# An antibody Fv against zebrafish TBCC domain-containing protein 1

Target, TBCC domain-containing protein 1 (tbccd1): PPGSRLVLMSQVCKQTLAKDSEKLNDVNIKLHRCSEAFIYLLSPLWSVTLDKCRNSTLVLGPVRTSVHIQSCENVRVVCVAGRLTIGGSFNCTIHSLTPTRPLLLPGNASLTLGPFHTQYPTLEDHMASAGLAVVPNLWNQPLLFGV

Starting Fv, with heavy (H:) and light (L:) chains each numbered sequentially: VH: QVQLVQSGAEVKKPGASVKVSCKASGYTFTRYAMNWMRQAPGQGLEWMGWIIPNLGIATYADKFQGRVTFTLDTSISTAYMELSRLRSDDTAVYYCARDYGFTWEFDYWGQGTLVTVSS VL: DVVMTQSPLSLPVTLGQPASISCRSSQSLVHSDGNTYLHWYLQKPGQSPQLLIYKVSNRDSGVPDRFSGSGSGTDFTLKISRVEAEDVGVYYCMQGTYYPYTFGQGTKLEIK

Predicted complex (target, then binder):
Amino acid sequence: PPGSRLVLMSQVCKQTLAKDSEKLNDVNIKLHRCSEAFIYLLSPLWSVTLDKCRNSTLVLGPVRTSVHIQSCENVRVVCVAGRLTIGGSFNCTIHSLTPTRPLLLPGNASLTLGPFHTQYPTLEDHMASAGLAVVPNLWNQPLLFGV
Amino acid sequence: QVQLVQSGAEVKKPGASVKVSCKASGYTFTRYAMNWMRQAPGQGLEWMGWIIPNLGIATYADKFQGRVTFTLDTSISTAYMELSRLRSDDTAVYYCARDYGFTWEFDYWGQGTLVTVSS
Amino acid sequence: DVVMTQSPLSLPVTLGQPASISCRSSQSLVHSDGNTYLHWYLQKPGQSPQLLIYKVSNRDSGVPDRFSGSGSGTDFTLKISRVEAEDVGVYYCMQGTYYPYTFGQGTKLEIK
């Protein structure tokens, strides 16, 4: 069932990890302590958490529920997501399409937010399957919480 | 028929910059990462980095960080590599190559651009 | 950086005879996804490199079946069962498992 599986990608270092397999459809992803990595997960996903990653680039297929970025440093993220939450992160750049206001928790510094403008052949189909087709983009309307 | 056509040979003096173009045709430009390699005369191949056209995100090998910039113009399906503060050991043939599926399988290469740096 | 070491660096071969090129990496090329991103390229005289073998043993489209790749971990081999005149050039192994991506020094195949 959707959202029932967790895939942990831990300590991916100095590698490019690219997946577009239907096996990742509606999966929860946790990326933990990845460094100097380029990670492309081009499937419709259920949720994504980035925790303690550094010096890395992530390009995600549409995420039905949420993308959480926590305790990251020098990370670039490109995503379409239902919700976007960022905390404890330094010198990160997030290009997003999200129909909810990005939630900025305490501990962030030097964040750059920008609009999503990525394309790949099945992107529109993936957006539809994640329930994110034809939604407004609120990337530039962050909400500060606990600050 | 996939083609990558690069700009012509260049002669530069030390300290100058050079910008090499790579025009793609025969495929959807934005689906594939563009990689840059170089090959000094009589030497092997060296990877310089890559750019993802739709994202505009470039990654540079540490050796070139601070001296190389990858850019692109998606309206004409063209990638650019600019290398600054040229030295004589930058003399090389510079290649663009398409990355098939983020697997570093460079399935199509440009014809190469000779850049000569001499005083 | 991962060092890719090829041998021999020069390979004179009689037409119709087999050829074998070795490539050794300074560390395992098995990626965290289970694949081994070891590729072989041929650069014919005056031309750009061209892909021959990807992921150790898979021939690219249009590559004759006299070319084969094998190996695992740190040791890899490219074999040509019967060398033809069109096979002349420099062969490079390349690893795409670890950033930065690196090539071997090249093996120059010549007809003697």

Every structure and binding outcome here comes from computation rather than experiment.

## Round 1: threonine in place of H:Asn54, valine in place of H:Thr59, glutamine in place of L:His31, tryptophan in place of L:Tyr98

In CDR-H2, H:Asn54 hydrogen-bonds to the backbone of target Gln119, and H:Thr59 rests against target Phe38. L:His31 (CDR-L1) and L:Tyr98 (CDR-L3) together cover target Lys14 to Leu17.

This variant is predicted to be a worse binder than the starting design and is discarded. Its placement is too uncertain to assign contacts, although losing the bonds from H:Asn54 and L:His31 to the target's backbone could contribute.

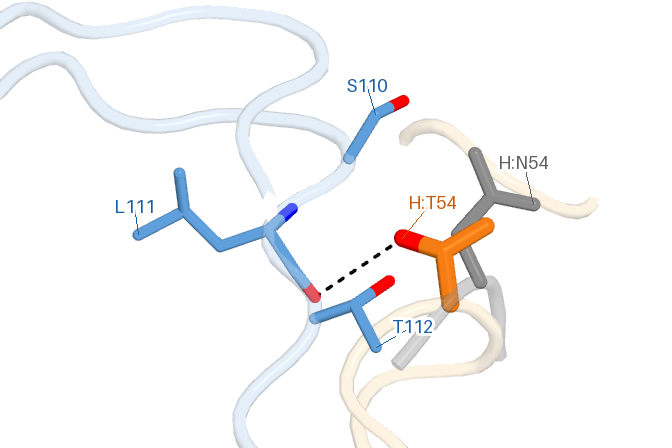
Threonine (new, orange) in place of H:Asn54 (old, gray), with target Ser110, Leu111 and Thr112 (blue) and the old binder overlaid on the new pose. The close-ups each come from a single predicted structure, whose polar contacts are dashed; the description keeps to bonds found in a majority of the models.

## Round 2: serine in place of H:Ile52, isoleucine in place of H:Asn54, phenylalanine in place of H:Leu55, threonine in place of H:Ala58, lysine in place of H:Thr103

In CDR-H2, H:Ile52 touches target Tyr40, H:Asn54 bonds to target Gln119, and H:Leu55 meets target Val59, Val78 and Thr118. H:Ala58 and H:Thr103 (CDR-H3) lack lasting contacts.

These replacements make predicted binding stronger, and all are kept. H:Ile54 takes over target Tyr40, which H:Ser52 only grazes, while H:Phe55 retains leucine's partners. H:Thr58 brushes target Phe38, and H:Lys103 stays unengaged. The hydrogen bond to target Thr16 passes from L:Tyr101 to L:Tyr99. Greater hydrophobic burial may explain the gain, but no replacement is isolated.

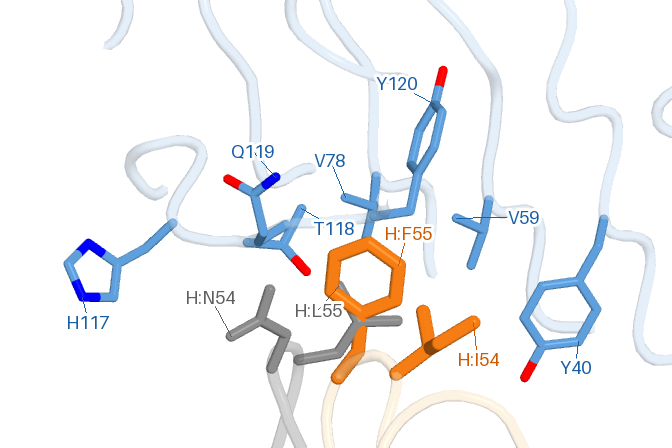
Phenylalanine in place of H:Leu55 and isoleucine in place of H:Asn54, with target Tyr40, Val59, Val78 and Thr118.

## Round 3: arginine in place of H:Gly101, threonine in place of H:Lys103

Neither of the old CDR-H3 residues touches the target consistently.

The computed verdict on binding: worsened, so both replacements are dropped. H:Arg101 forms a salt bridge with target Asp20, but this may not repay the loss of glycine's flexibility or of the lysine.

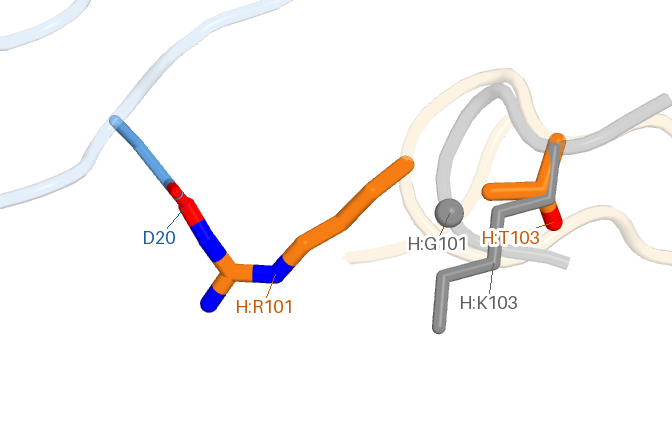
Arginine in place of H:Gly101 and threonine in place of H:Lys103, with target Asp20.

## Round 4: threonine in place of H:Lys103 and L:Ser32, tryptophan in place of L:Tyr101

L:Ser32 (CDR-L1) hydrogen-bonds to target Gln15, L:Tyr101 (CDR-L3) grazes target Thr16, and H:Lys103 has no regular partner.

The variant's modelled grip is looser than before, and it is set aside. L:Thr32 keeps the bond and adds target Val12, while L:Trp101 remains marginal. These contacts do not explain the decline. As in round 3, losing H:Lys103 may matter indirectly.

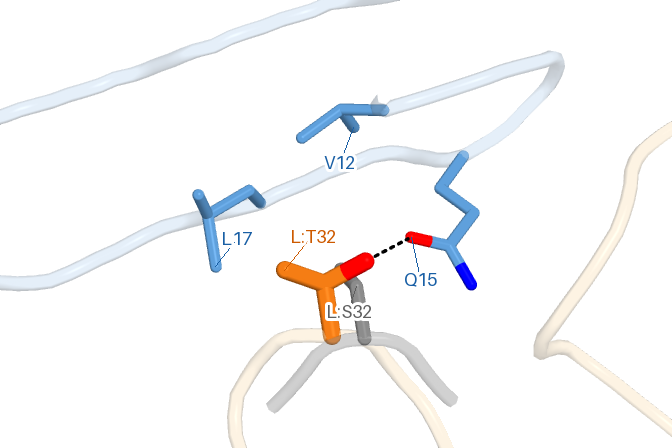
Threonine in place of L:Ser32, with target Val12, Gln15 and Leu17.

## Round 5: threonine in place of H:Ile57, glutamate in place of H:Thr58, lysine in place of H:Thr59 and L:Asn35, tyrosine in place of H:Phe102

The three CDR-H2 residues border target Phe38, with H:Ile57 also reaching target Thr57. H:Phe102 (CDR-H3) lies against target Ala18 and Tyr40, and L:Asn35 (CDR-L1) is unengaged.

Given these replacements, predicted binding rises, and all are carried forward. H:Thr57 hydrogen-bonds to target Tyr40, H:Lys59 leans on target Phe38, and H:Glu58 skims target Phe38 and Arg76. H:Tyr102 retains target Ala18, while L:Lys35 finds no partner. Satisfying the hydroxyl of target Tyr40 may help, though the credit belongs to the whole set.

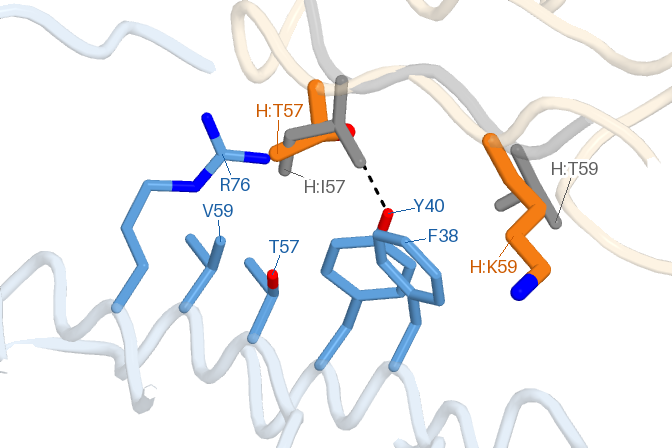
Threonine in place of H:Ile57 and lysine in place of H:Thr59, with target Phe38, Tyr40 and Arg76.

## Round 6: valine in place of H:Ala33, phenylalanine in place of H:Tyr102, arginine in place of H:Lys103

Of these, only H:Tyr102 touches the target, at Ala18.

The variant is predicted to bind about as well as the best design so far, which stands. H:Phe102 shifts to target Tyr40, while H:Val33 (CDR-H1) and H:Arg103 remain unengaged. Preserving both the ring and the positive charge probably limits the effect.

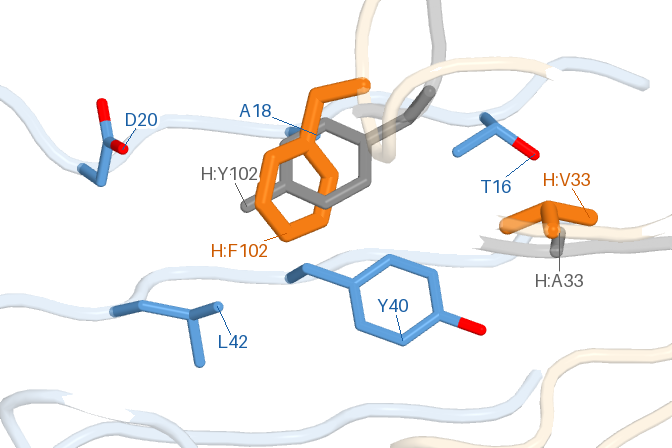
Phenylalanine in place of H:Tyr102 and valine in place of H:Ala33, with target Ala18 and Tyr40.

## Round 7: tyrosine in place of H:Ala33, phenylalanine in place of H:Tyr102

H:Ala33 has no lasting contact, and H:Tyr102 meets target Ala18.

The pair makes predicted binding weaker and is rejected. Yet H:Tyr33 hydrogen-bonds to target Tyr40, and H:Phe102 touches target Ala18, Tyr40 and Leu42. Since phenylalanine appears tolerated in round 6, crowding by H:Tyr33 is the likelier cause.

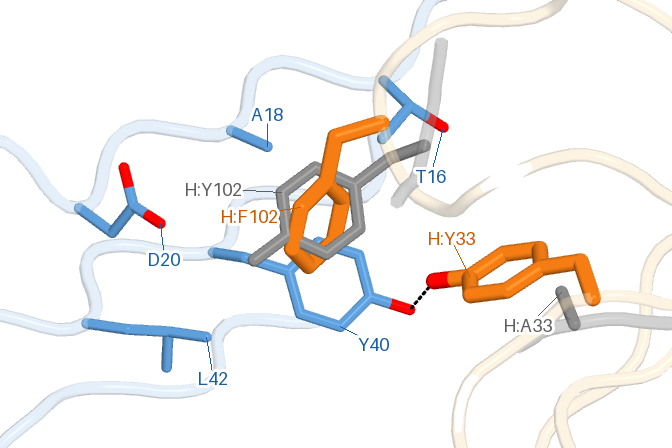
Phenylalanine in place of H:Tyr102 and tyrosine in place of H:Ala33, with target Ala18, Tyr40 and Leu42.

## Round 8: serine in place of H:Thr30, aspartate in place of H:Glu58

H:Thr30 (CDR-H1) is unengaged, and H:Glu58 only brushes target Phe38 and Arg76.

The computed verdict on binding: steady, and neither is kept. H:Asp58 still grazes target Phe38, and H:Tyr102 gains target Thr16 and Tyr40. Shortening these peripheral side chains apparently matters little.

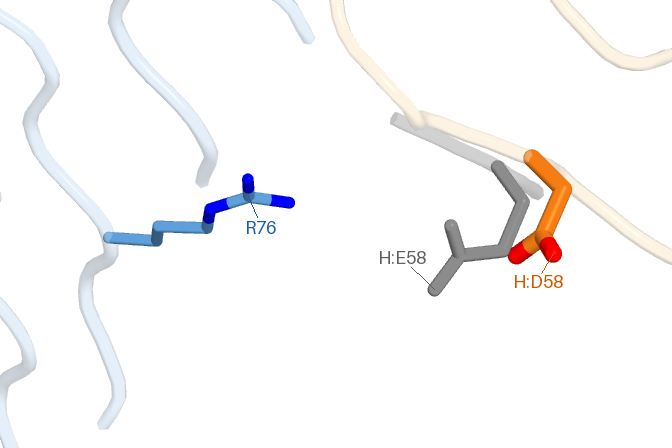
Aspartate in place of H:Glu58, with target Arg76.

## Round 9: valine in place of H:Ala33, asparagine in place of H:Ser52, phenylalanine in place of H:Tyr102

H:Tyr102 contacts target Ala18, while the other two lack stable partners.

The modelled grip is hardly tighter or looser than before, so nothing is adopted. H:Asn52 hydrogen-bonds to target Tyr40, and H:Phe102 adds target Tyr40 and Leu42. H:Arg31 leaves target Pro121, perhaps offsetting those gains.

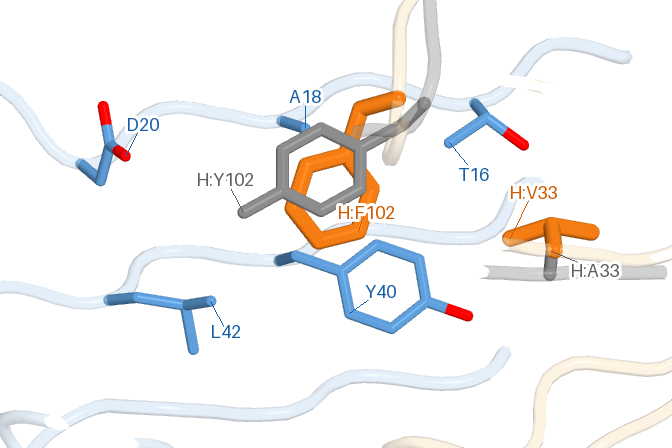
Phenylalanine in place of H:Tyr102 and valine in place of H:Ala33, with target Ala18, Tyr40 and Leu42.

## Round 10: serine in place of H:Thr30, valine in place of H:Ala33, aspartate in place of H:Gly56

H:Gly56 (CDR-H2) just reaches target Arg76, and both CDR-H1 residues are unengaged.

Given these replacements, predicted binding rises slightly, and all three are kept. None contacts the target consistently, but H:Tyr102 gains target Thr16 and Tyr40 while H:Arg31 loses target Pro121. The benefit may be indirect, through loop positioning.

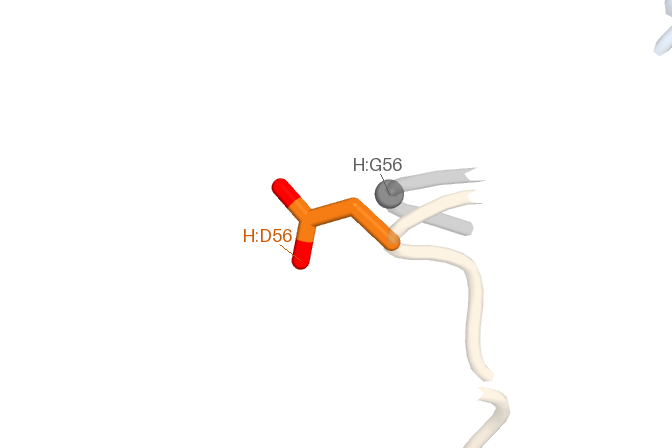
Aspartate in place of H:Gly56, with no target residue near enough to draw.

## Round 11: isoleucine in place of H:Thr57, alanine in place of H:Glu58, phenylalanine in place of H:Tyr102

H:Thr57 bonds to target Tyr40, H:Glu58 skims target Phe38, and H:Tyr102 covers target Thr16, Ala18 and Tyr40.

This variant is predicted to be about as good a binder as the best design so far, which is retained. H:Ile57 trades the bond for contact with target Phe38, and H:Phe102 loses target Ala18. H:Phe55 leaves target Tyr40, Leu42 and Val59, but H:Ile54 reaches target Tyr40 and Tyr120, suggesting that the loop compensates by repacking.

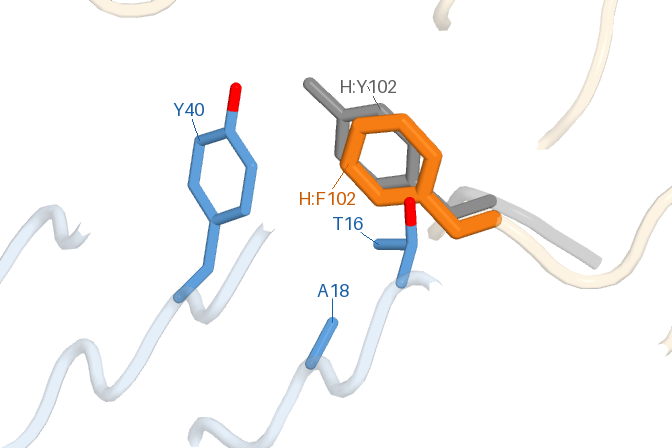
Phenylalanine in place of H:Tyr102, with target Thr16, Ala18 and Tyr40.

## Round 12: tryptophan in place of H:Tyr100, phenylalanine in place of H:Tyr102

In CDR-H3, H:Tyr100 is unengaged, while H:Tyr102 meets target Thr16, Ala18 and Tyr40.

The pair makes predicted binding essentially no different and is not kept. H:Trp100 finds no partner, and H:Phe102 preserves tyrosine's contacts, so the hydroxyl seems dispensable.

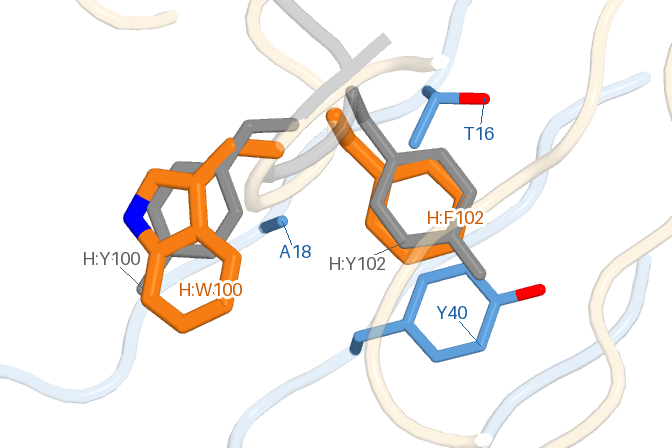
Phenylalanine in place of H:Tyr102 and tryptophan in place of H:Tyr100, with target Thr16, Ala18 and Tyr40.

## Round 13: histidine in place of H:Asn35, phenylalanine in place of H:Tyr102

H:Asn35 (CDR-H1) makes no lasting contact, and H:Tyr102 sits as before.

The computed verdict on binding: steady, leaving the design unchanged. H:Phe102 holds target Thr16, Ala18 and Tyr40, and H:Phe55 adds target Thr118. H:His35 is probably tolerated because it stays off the interface.

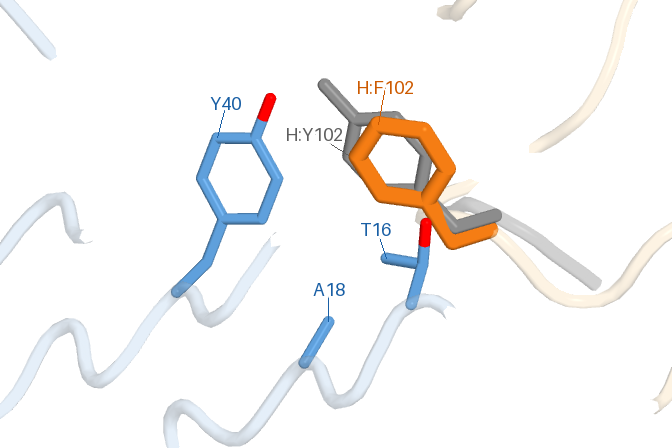
Phenylalanine in place of H:Tyr102, beside target Thr16, Ala18 and Tyr40.

## Round 14: lysine in place of H:Asp62, phenylalanine in place of H:Tyr102

Framework residue H:Asp62 is unengaged, whereas H:Tyr102 touches target Thr16, Ala18 and Tyr40.

The expected grip is much the same as before, and neither replacement is adopted. H:Phe102 keeps target Thr16 and Tyr40. H:Lys62 gains no contact, which probably explains why reversing the charge does little.

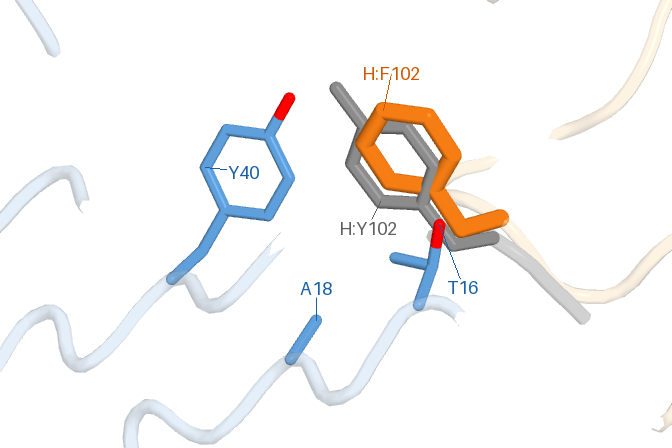
Phenylalanine in place of H:Tyr102, near target Thr16, Ala18 and Tyr40.

## The final design and what the predictions favor

The best design combines the replacements of rounds 2, 5 and 10. It is predicted to bind far better than the start, with moderate confidence in the modelled interface.

Final Fv: VH: QVQLVQSGAEVKKPGASVKVSCKASGYTFSRYVMNWMRQAPGQGLEWMGWISPIFDTEKYADKFQGRVTFTLDTSISTAYMELSRLRSDDTAVYYCARDYGYKWEFDYWGQGTLVTVSS VL: DVVMTQSPLSLPVTLGQPASISCRSSQSLVHSDGKTYLHWYLQKPGQSPQLLIYKVSNRDSGVPDRFSGSGSGTDFTLKISRVEAEDVGVYYCMQGTYYPYTFGQGTKLEIK

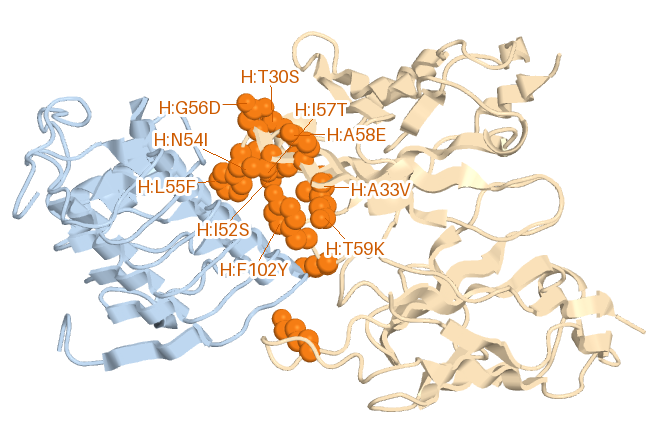
The final complex, with the target pale blue, the binder pale orange and the replaced side chains as orange spheres.

The predictions favor covering the target's strand surface with aromatic rings: H:Trp50 on target Phe38, H:Phe55 on target Tyr40, Leu42, Val59 and Tyr120, and H:Trp104 on target Thr16. H:Tyr102 spans target Thr16, Ala18 and Tyr40, and phenylalanine appears to serve about equally. Alongside them, the small polar H:Thr57 bonds to target Tyr40, and the long side chain of H:Lys59 lies against target Phe38.

They also favor keeping the light chain's hold on target Lys14 to Leu17, through hydrogen bonds from L:His31, L:Ser32, L:Thr97 and L:Tyr99 and aromatic packing from L:Tyr98.

They caution against the sets that put tyrosine in place of H:Ala33, arginine in place of H:Gly101 or threonine in place of H:Lys103, or that disturb L:His31 and L:Tyr98, although none of these replacements is tested alone. A new hydrogen bond or salt bridge does not by itself ensure stronger predicted binding.